The target, a putative ModE-family transcriptional regulator from Pseudomonadota: MMNDPRISLRLHFESGLTFGRGKADLLQAIDEEGSISAAGRRMGMSYRRAWSLVEEMNLHFATPLVDSSRGGAKGGGAQLTERGRQALSDYRALEALLRDQGAGLLARLRGSQRSASS

The starting antibody Fv: VH: EVQLQQSGPELVKPGASVKISCKTSGYTSTAYFMYWVKQSLGKSLEWIGGNSAARDEATYKQFFKGKATLTVDKSSSTAYMELRSLTSEDSAVYYCARTDYDDDTVDYFWGQGTSVTVSS VL: DIVMTQSQKFMSTSVGDRVSVTCKSSQNVDFEVAWYQQKPGQSPKALIYSASNRLSGVPDHFTGSGSGTDFTLTISNVQSADLAEYFCQQEKEMTDTFGGGTKLEIK

Predicted starting complex, target first:
Amino acid sequence: MMNDPRISLRLHFESGLTFGRGKADLLQAIDEEGSISAAGRRMGMSYRRAWSLVEEMNLHFATPLVDSSRGGAKGGGAQLTERGRQALSDYRALEALLRDQGAGLLARLRGSQRSASS
Amino acid sequence: EVQLQQSGPELVKPGASVKISCKTSGYTSTAYFMYWVKQSLGKSLEWIGGNSAARDEATYKQFFKGKATLTVDKSSSTAYMELRSLTSEDSAVYYCARTDYDDDTVDYFWGQGTSVTVSS
Amino acid sequence: DIVMTQSQKFMSTSVGDRVSVTCKSSQNVDFEVAWYQQKPGQSPKALIYSASNRLSGVPDHFTGSGSGTDFTLTISNVQSADLAEYFCQQEKEMTDTFGGGTKLEIK
Repeated sequence: MMNDPRISLRLHFESGLTFGRGKADLLQAIDEEGSISAAGRRMGMSYRRAWSLVEEMNLHFATPLVDSSRGGAKGGGAQLTERGRQALSDYRALEALLRDQGAGLLARLRGSQRSASS
Repeated sequence: EVQLQQSGPELVKPGASVKISCKTSGYTSTAYFMYWVKQSLGKSLEWIGGNSAARDEATYKQFFKGKATLTVDKSSSTAYMELRSLTSEDSAVYYCARTDYDDDTVDYFWGQGTSVTVSS
Repeated sequence: DIVMTQSQKFMSTSVGDRVSVTCKSSQNVDFEVAWYQQKPGQSPKALIYSASNRLSGVPDHFTGSGSGTDFTLTISNVQSADLAEYFCQQEKEMTDTFGGGTKLEIK
């Protein structure tokens, strides 16, 4: 009685950007936490790593995915832009598509695995 | 595989300047932090300064402000460190290094080191 | 600046032993510590990032642990190839700092 294989989806853009579950999870955490620092902590990801991945995404998309600017001198956090929400939604939809449409293939691959006691 | 190739050894007189190059080759991440490290004979590693991929301005350890100048030529994938007003205290091996970030991994790369010898 | 202190400058051990190299930071760095190995005449090689994550190709007898201010690199079943100097590095601040190093010697 084994679960289906886990799928790891990673997009490779011509610009050199890769976009996988880690970046999607980071965008979601930023959306829910309201800051890059808090998102990084929640994911067990260093602030430098979280910040570098956000800057990379913002550089490679036509418009930024994460807005960390703030009005005036109030200090602030971070939030997804409309493009950021769409990128996250599209990635999650691709993951779901693979899982839903591939369920039979995943089950067949799982069923052909070597038994531990054989 | 990423490789950092540094320029060759330098033997120079006190008061001179040197410029060390560090060329990155191979497949690289677009999220990275590049930095330079000094290692004097029998001593630990001293962080000099560095830049992120997204920003060109370097951050320096206070001790190295005025001693080192870091620049990057992105078109040739080459980073440079200039050391000015050399003294015998500047004799060391200097490394360039980078940390590459990805969705699932962090990777570390170091150049082979460049020996700088300052002698009268 | 954050100071990283490795109080043990030298450690002697024998093949097959278990050795712990310690590192203390002057401030909380959460889990943002890397460990490096440097063999004579070579560049440093990263072993561990984020306190406990082994890099690809690093033998599993290297284990990193700790958080906050106290960090440990454990080398179980020491091999002759493990003769090297070991450094910690904090990566929390943009101006990284290294520990003073611990030289591991084989008796």

Numbering is sequential along each chain. Antibody residues carry the label VH or VL, and unlabelled residues belong to the target. The site centres on a helix running from Y47 to L59, which presents two arginines, R48 and R49, followed by W51, S52, E55 and E56. The loop G44 to S46 leads into it, and nearby lie R10 and the segment G20 to K23, where another helix begins. All structures and binding outcomes here come from a model, and none has been measured.

Each step mutates the reference, the best design so far. Step 1, VH Y27→F + VH Y101→W, is predicted to bind far worse than the start. VH Y27 only grazes T18, whereas VH Y101 in CDR-H3 lies against R48, R49 and S52. The mutant cannot be placed reliably on the target, so no new contacts explain the loss. The start remains the reference.

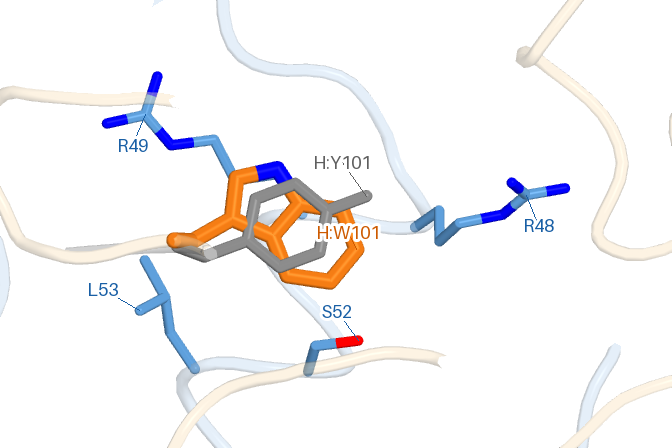
VH Y101→W beside R48, R49, S52 and L53, with the old side chain in gray, the new in orange and target residues in blue. In every panel, a dashed line is a polar contact in that particular model; the text goes by what most predictions agree on, which may be fewer bonds.

Step 2, VH Y32→S + VH D104→E, is predicted to bind better and becomes the reference. Neither residue at VH 32 makes a lasting target contact. VH E104 keeps the aspartate's salt bridge to R10 and also rests against that arginine, plausibly through its extra methylene. VH A31 gains contact with L53, while VH D103 lets go of G20. Either mutation could account for the gain.

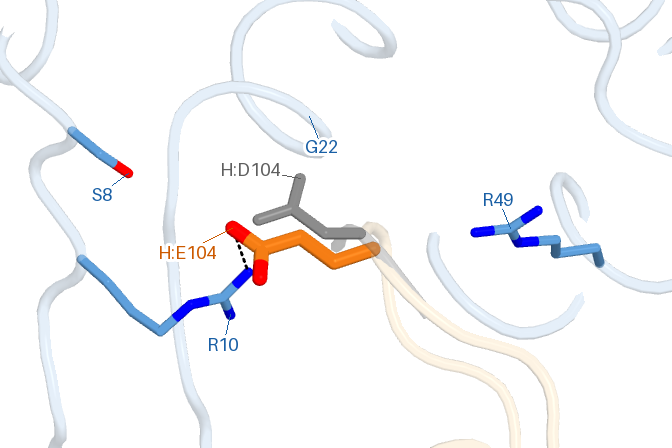
VH D104→E with S8, R10, G22 and R49.

With VH A54→S + VH D103→L + VH E104→K + VL D96→Q, step 3 is predicted to bind far worse and is dropped. VH D103 pairs with R10 and hydrogen-bonds to the backbone of G22 and K23; leucine merely touches G22. VH K104 gives up another salt bridge to R10, and VL Q96 holds R48 by a hydrogen bond and packing instead of an ion pair. Removing acids from so basic a surface probably outweighs the new hydrogen bond from VH S54 to E55.

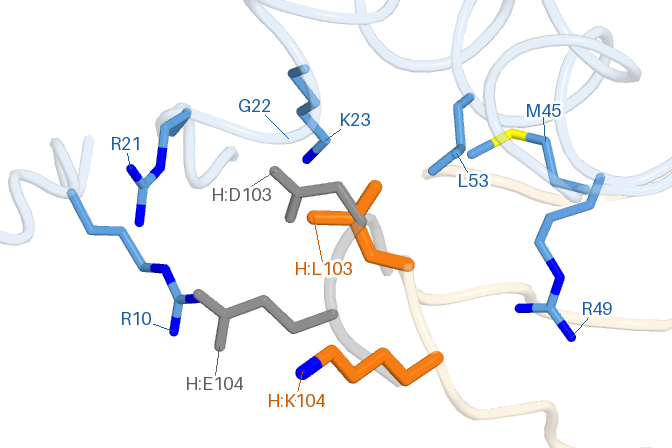
VH D103→L + VH E104→K near R10, G22, K23 and R49.

Step 4 brings VH F33→L + VH V106→I + VL F31→L + VL K92→R, and predicted binding is worse. The VH replacements keep their respective contacts with R48 and R49. VL L31, however, loses the phenyl ring's seat on G44 and M45, and VL R92 puts positive charge near R41. The VL changes are the likelier liabilities, and the reference stands.

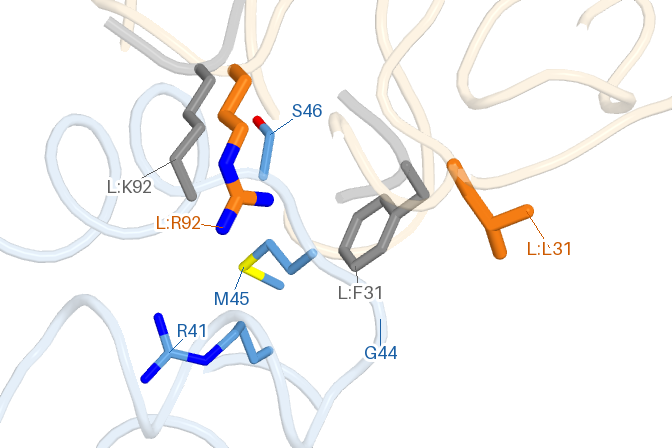
VL F31→L + VL K92→R beside R41, G44, M45 and S46.

In step 5, VH A54→I + VH T99→E is predicted to bind better, and both mutations are carried forward. In CDR-H2, alanine reaches only E55, while isoleucine spans E55, E56 and L59. At VH 99, a threonine with no regular partner gives way to a glutamate that pairs with R48. Broader packing and charge complementarity may both contribute.

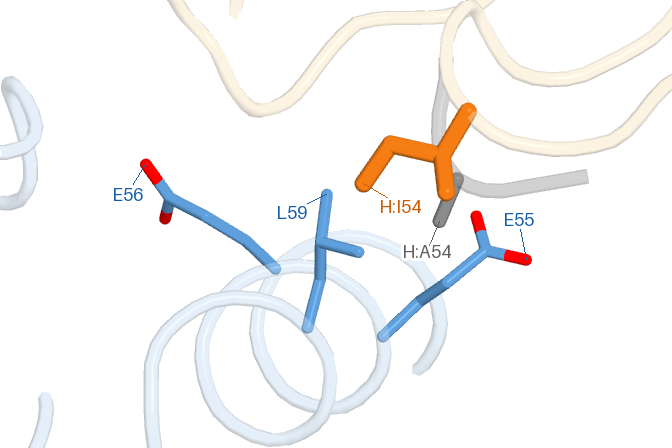
VH A54→I against E55, E56 and L59.

Step 6, VH S29→F + VH A53→L + VH D103→E + VL E93→G, yields a new reference, predicted to bind better. VH E103 retains the salt bridge to R10 and extends its hydrogen bonding to the backbone of G20 as well as G22 and K23. A carboxylate generally suits the start of a helix, where backbone amides lack partners. VH F29 adds packing against L59 and a backbone hydrogen bond to H60. The other mutated positions stay off the target, and no single mutation can be credited.

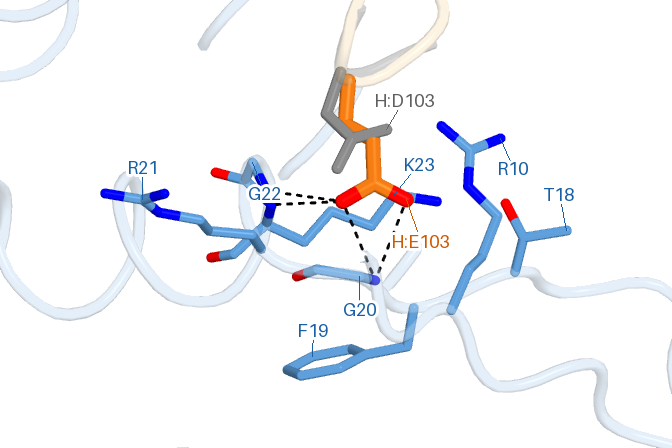
VH D103→E with R10 and the stretch from T18 to K23.

Predicted binding worsens in step 7, VH Y101→F + VH D102→E, which is set aside. Phenylalanine covers the same residues as tyrosine but, lacking the hydroxyl, loses a hydrogen bond to R48. VH E102 keeps its charge yet loses the salt bridge to R10. Even conservative mutations can break polar contacts.

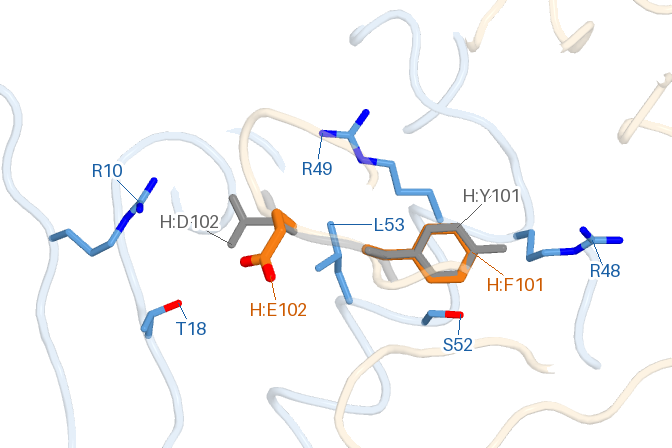
VH Y101→F + VH D102→E among R10, T18, R48, R49 and S52.

Step 8, VL S50→P + VL D96→E, is predicted to bind far worse and is not kept. Little changes locally: VL E96 still pairs with R48, and VL 50 loses only a glancing contact with G44. Elsewhere, VL F31 comes away from G44 and M45, and VH E103 loses its hydrogen bond to G22. Proline may distort CDR-L2, or the longer acid may displace its neighbours.

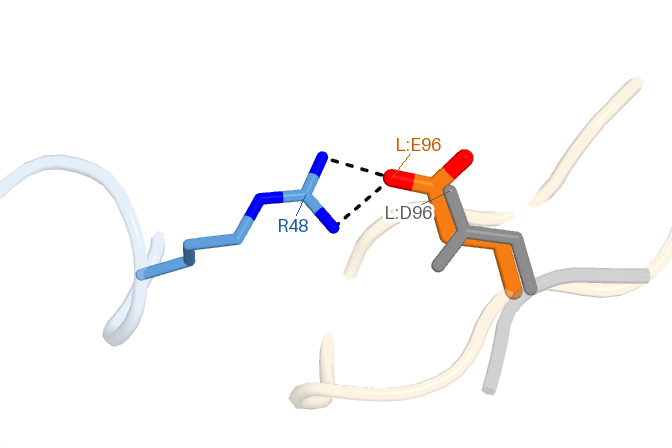
VL D96→E next to R48.

For step 9, VH Y101→P + VL F31→L, the prediction is far worse binding, and the reference is unchanged. Both mutations remove aromatic rings, one from R48, R49 and S52, the other from R41, G44 and M45. Lost packing is a reasonable inference, though the modelled complex is too uncertain to inspect.

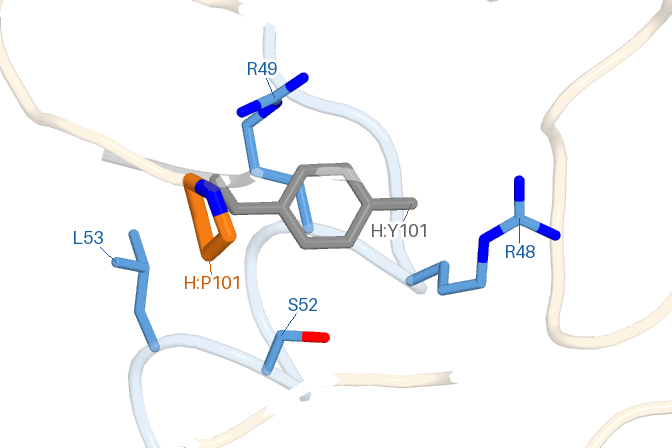
VH Y101→P beside R48, R49, S52 and L53.

Step 10 makes VH Y101→I + VL F31→Y; it too is predicted to bind far worse and is discarded. VH I101 touches R49 and L53 but abandons R48 and S52. VL Y31, although aromatic, finds no stable contact, so a ring alone may not suffice there. VH E103 gains a salt bridge to K23 but loses its hydrogen bonds to the G22 and K23 backbone.

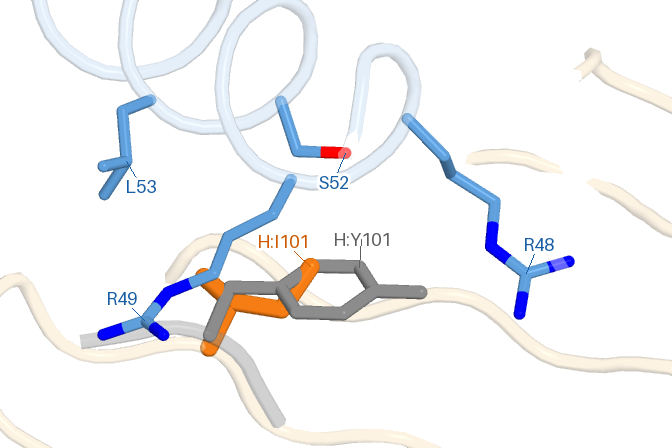
VH Y101→I beside R48, R49, S52 and L53.

Step 11 restores starting residues, VH F29→S + VH E99→T + VH E103→D + VH E104→D, and is predicted to bind worse. VH 29 loses L59 and H60, and VH 99 its salt bridge to R48. VH D103 pairs with both R10 and K23 but misses the hydrogen bond to G22, while either acid at VH 104 only brushes the target. The result supports the reference's residues as a group, and they stay.

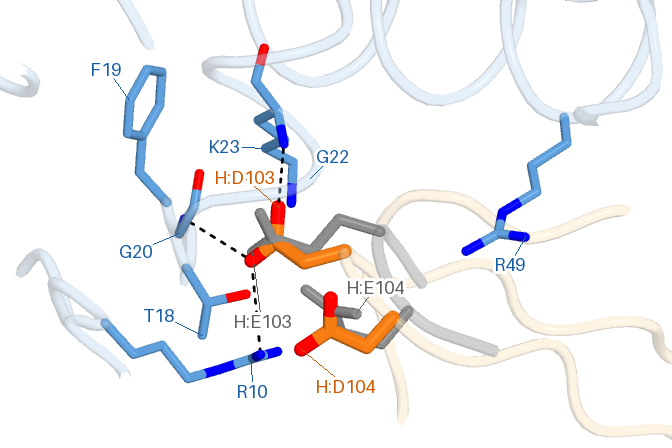
VH E103→D + VH E104→D near R10, G20, G22, K23 and R49.

VH D102→Y + VH V106→W + VL K92→P + VL M94→Q, step 12, gives far worse predicted binding and is rejected. VH Y102 loses the aspartate's links to R10 and R49, and neither new VL residue engages the target. VH W106 reaches R49 and L53, but the antibody shifts, taking VH A31 off S52 and L53 and VH R55 off W51. New polar contacts to R49 apparently fail to compensate.

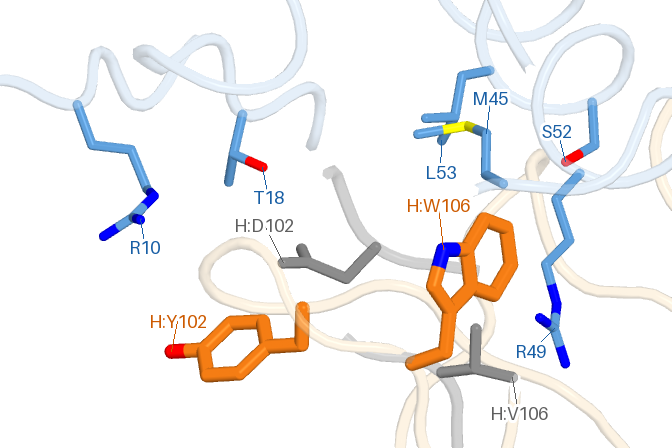
VH D102→Y + VH V106→W with R10, T18, M45, R49 and L53.

Step 13, VH V106→E + VL M94→W, is predicted to bind better and takes over as the reference. VH E106 preserves valine's packing against R49 and adds a salt bridge to it. In CDR-L3, methionine's contact with K74 is exchanged for a broad indole against Y47, R48 and W51. VL K92 also no longer sits near the like-charged R41. Each of these changes could help.

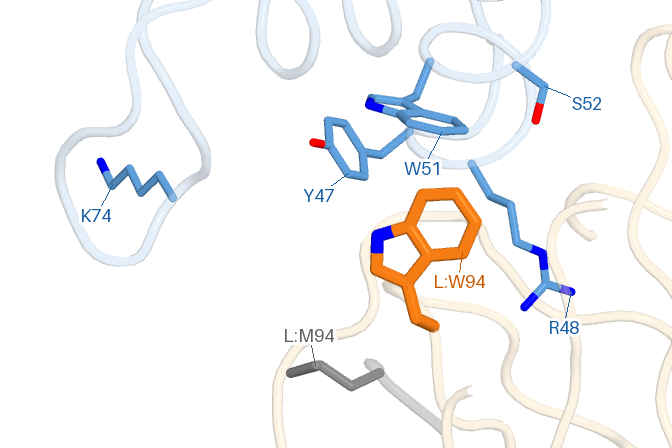
VL M94→W among Y47, R48, W51, S52 and K74.

In step 14, VH E103→S + VH E104→T is predicted to bind worse and is not adopted. VH T104 keeps the backbone hydrogen bond to R49, but VH S103 retains only a touch on G22, without the salt bridge to R10 or the hydrogen bonds to G20, G22 and K23. Serine probably lacks both the reach and the charge for this spot.

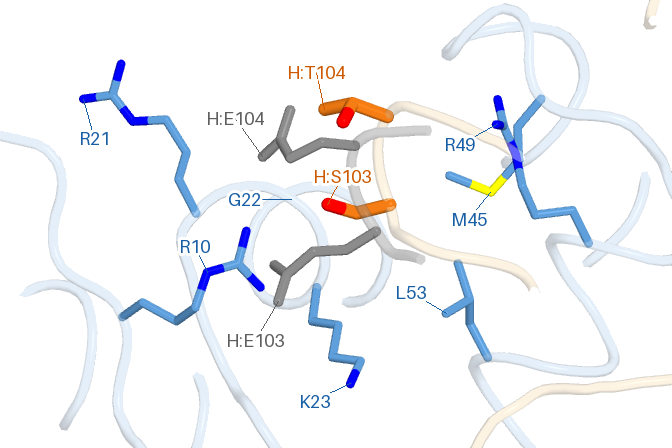
VH E103→S + VH E104→T near R10, G22, K23 and R49.

The best design overall is that of step 13, confidently modelled and predicted to bind far better than the start: VH: EVQLQQSGPELVKPGASVKISCKTSGYTFTASFMYWVKQSLGKSLEWIGGNSLIRDEATYKQFFKGKATLTVDKSSSTAYMELRSLTSEDSAVYYCAREDYDEETEDYFWGQGTSVTVSS VL: DIVMTQSQKFMSTSVGDRVSVTCKSSQNVDFEVAWYQQKPGQSPKALIYSASNRLSGVPDHFTGSGSGTDFTLTISNVQSADLAEYFCQQEKGWTDTFGGGTKLEIK

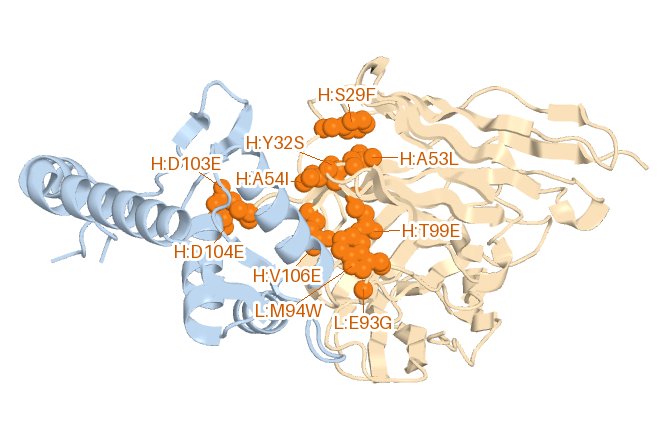
The final complex, with the target in pale blue, the antibody in pale orange and side chains that differ from the start as orange spheres.

Against this target, the predictions favor well-placed acids facing the arginines. VH D102 and VH E103 meet R10, with the latter also holding the backbone of G20, G22 and K23. VH E99, VL E91 and VL D96 pair with R48, and VH E106 with R49. Around these they favor broad packing: tyrosine at VH 101 across R48, R49 and S52, phenylalanine at VL 31 on the G44 loop, tryptophan at VL 94 by Y47 and W51, and isoleucine at VH 54 reaching L59.

Because the mutations come in groups, preferences at single positions remain inferences. With that caution, the predictions argue against removing the acids at VH 102 and VH 103, replacing VH Y101 or VL F31, putting proline into the binding loops, or bringing positive charge near R10 or R41.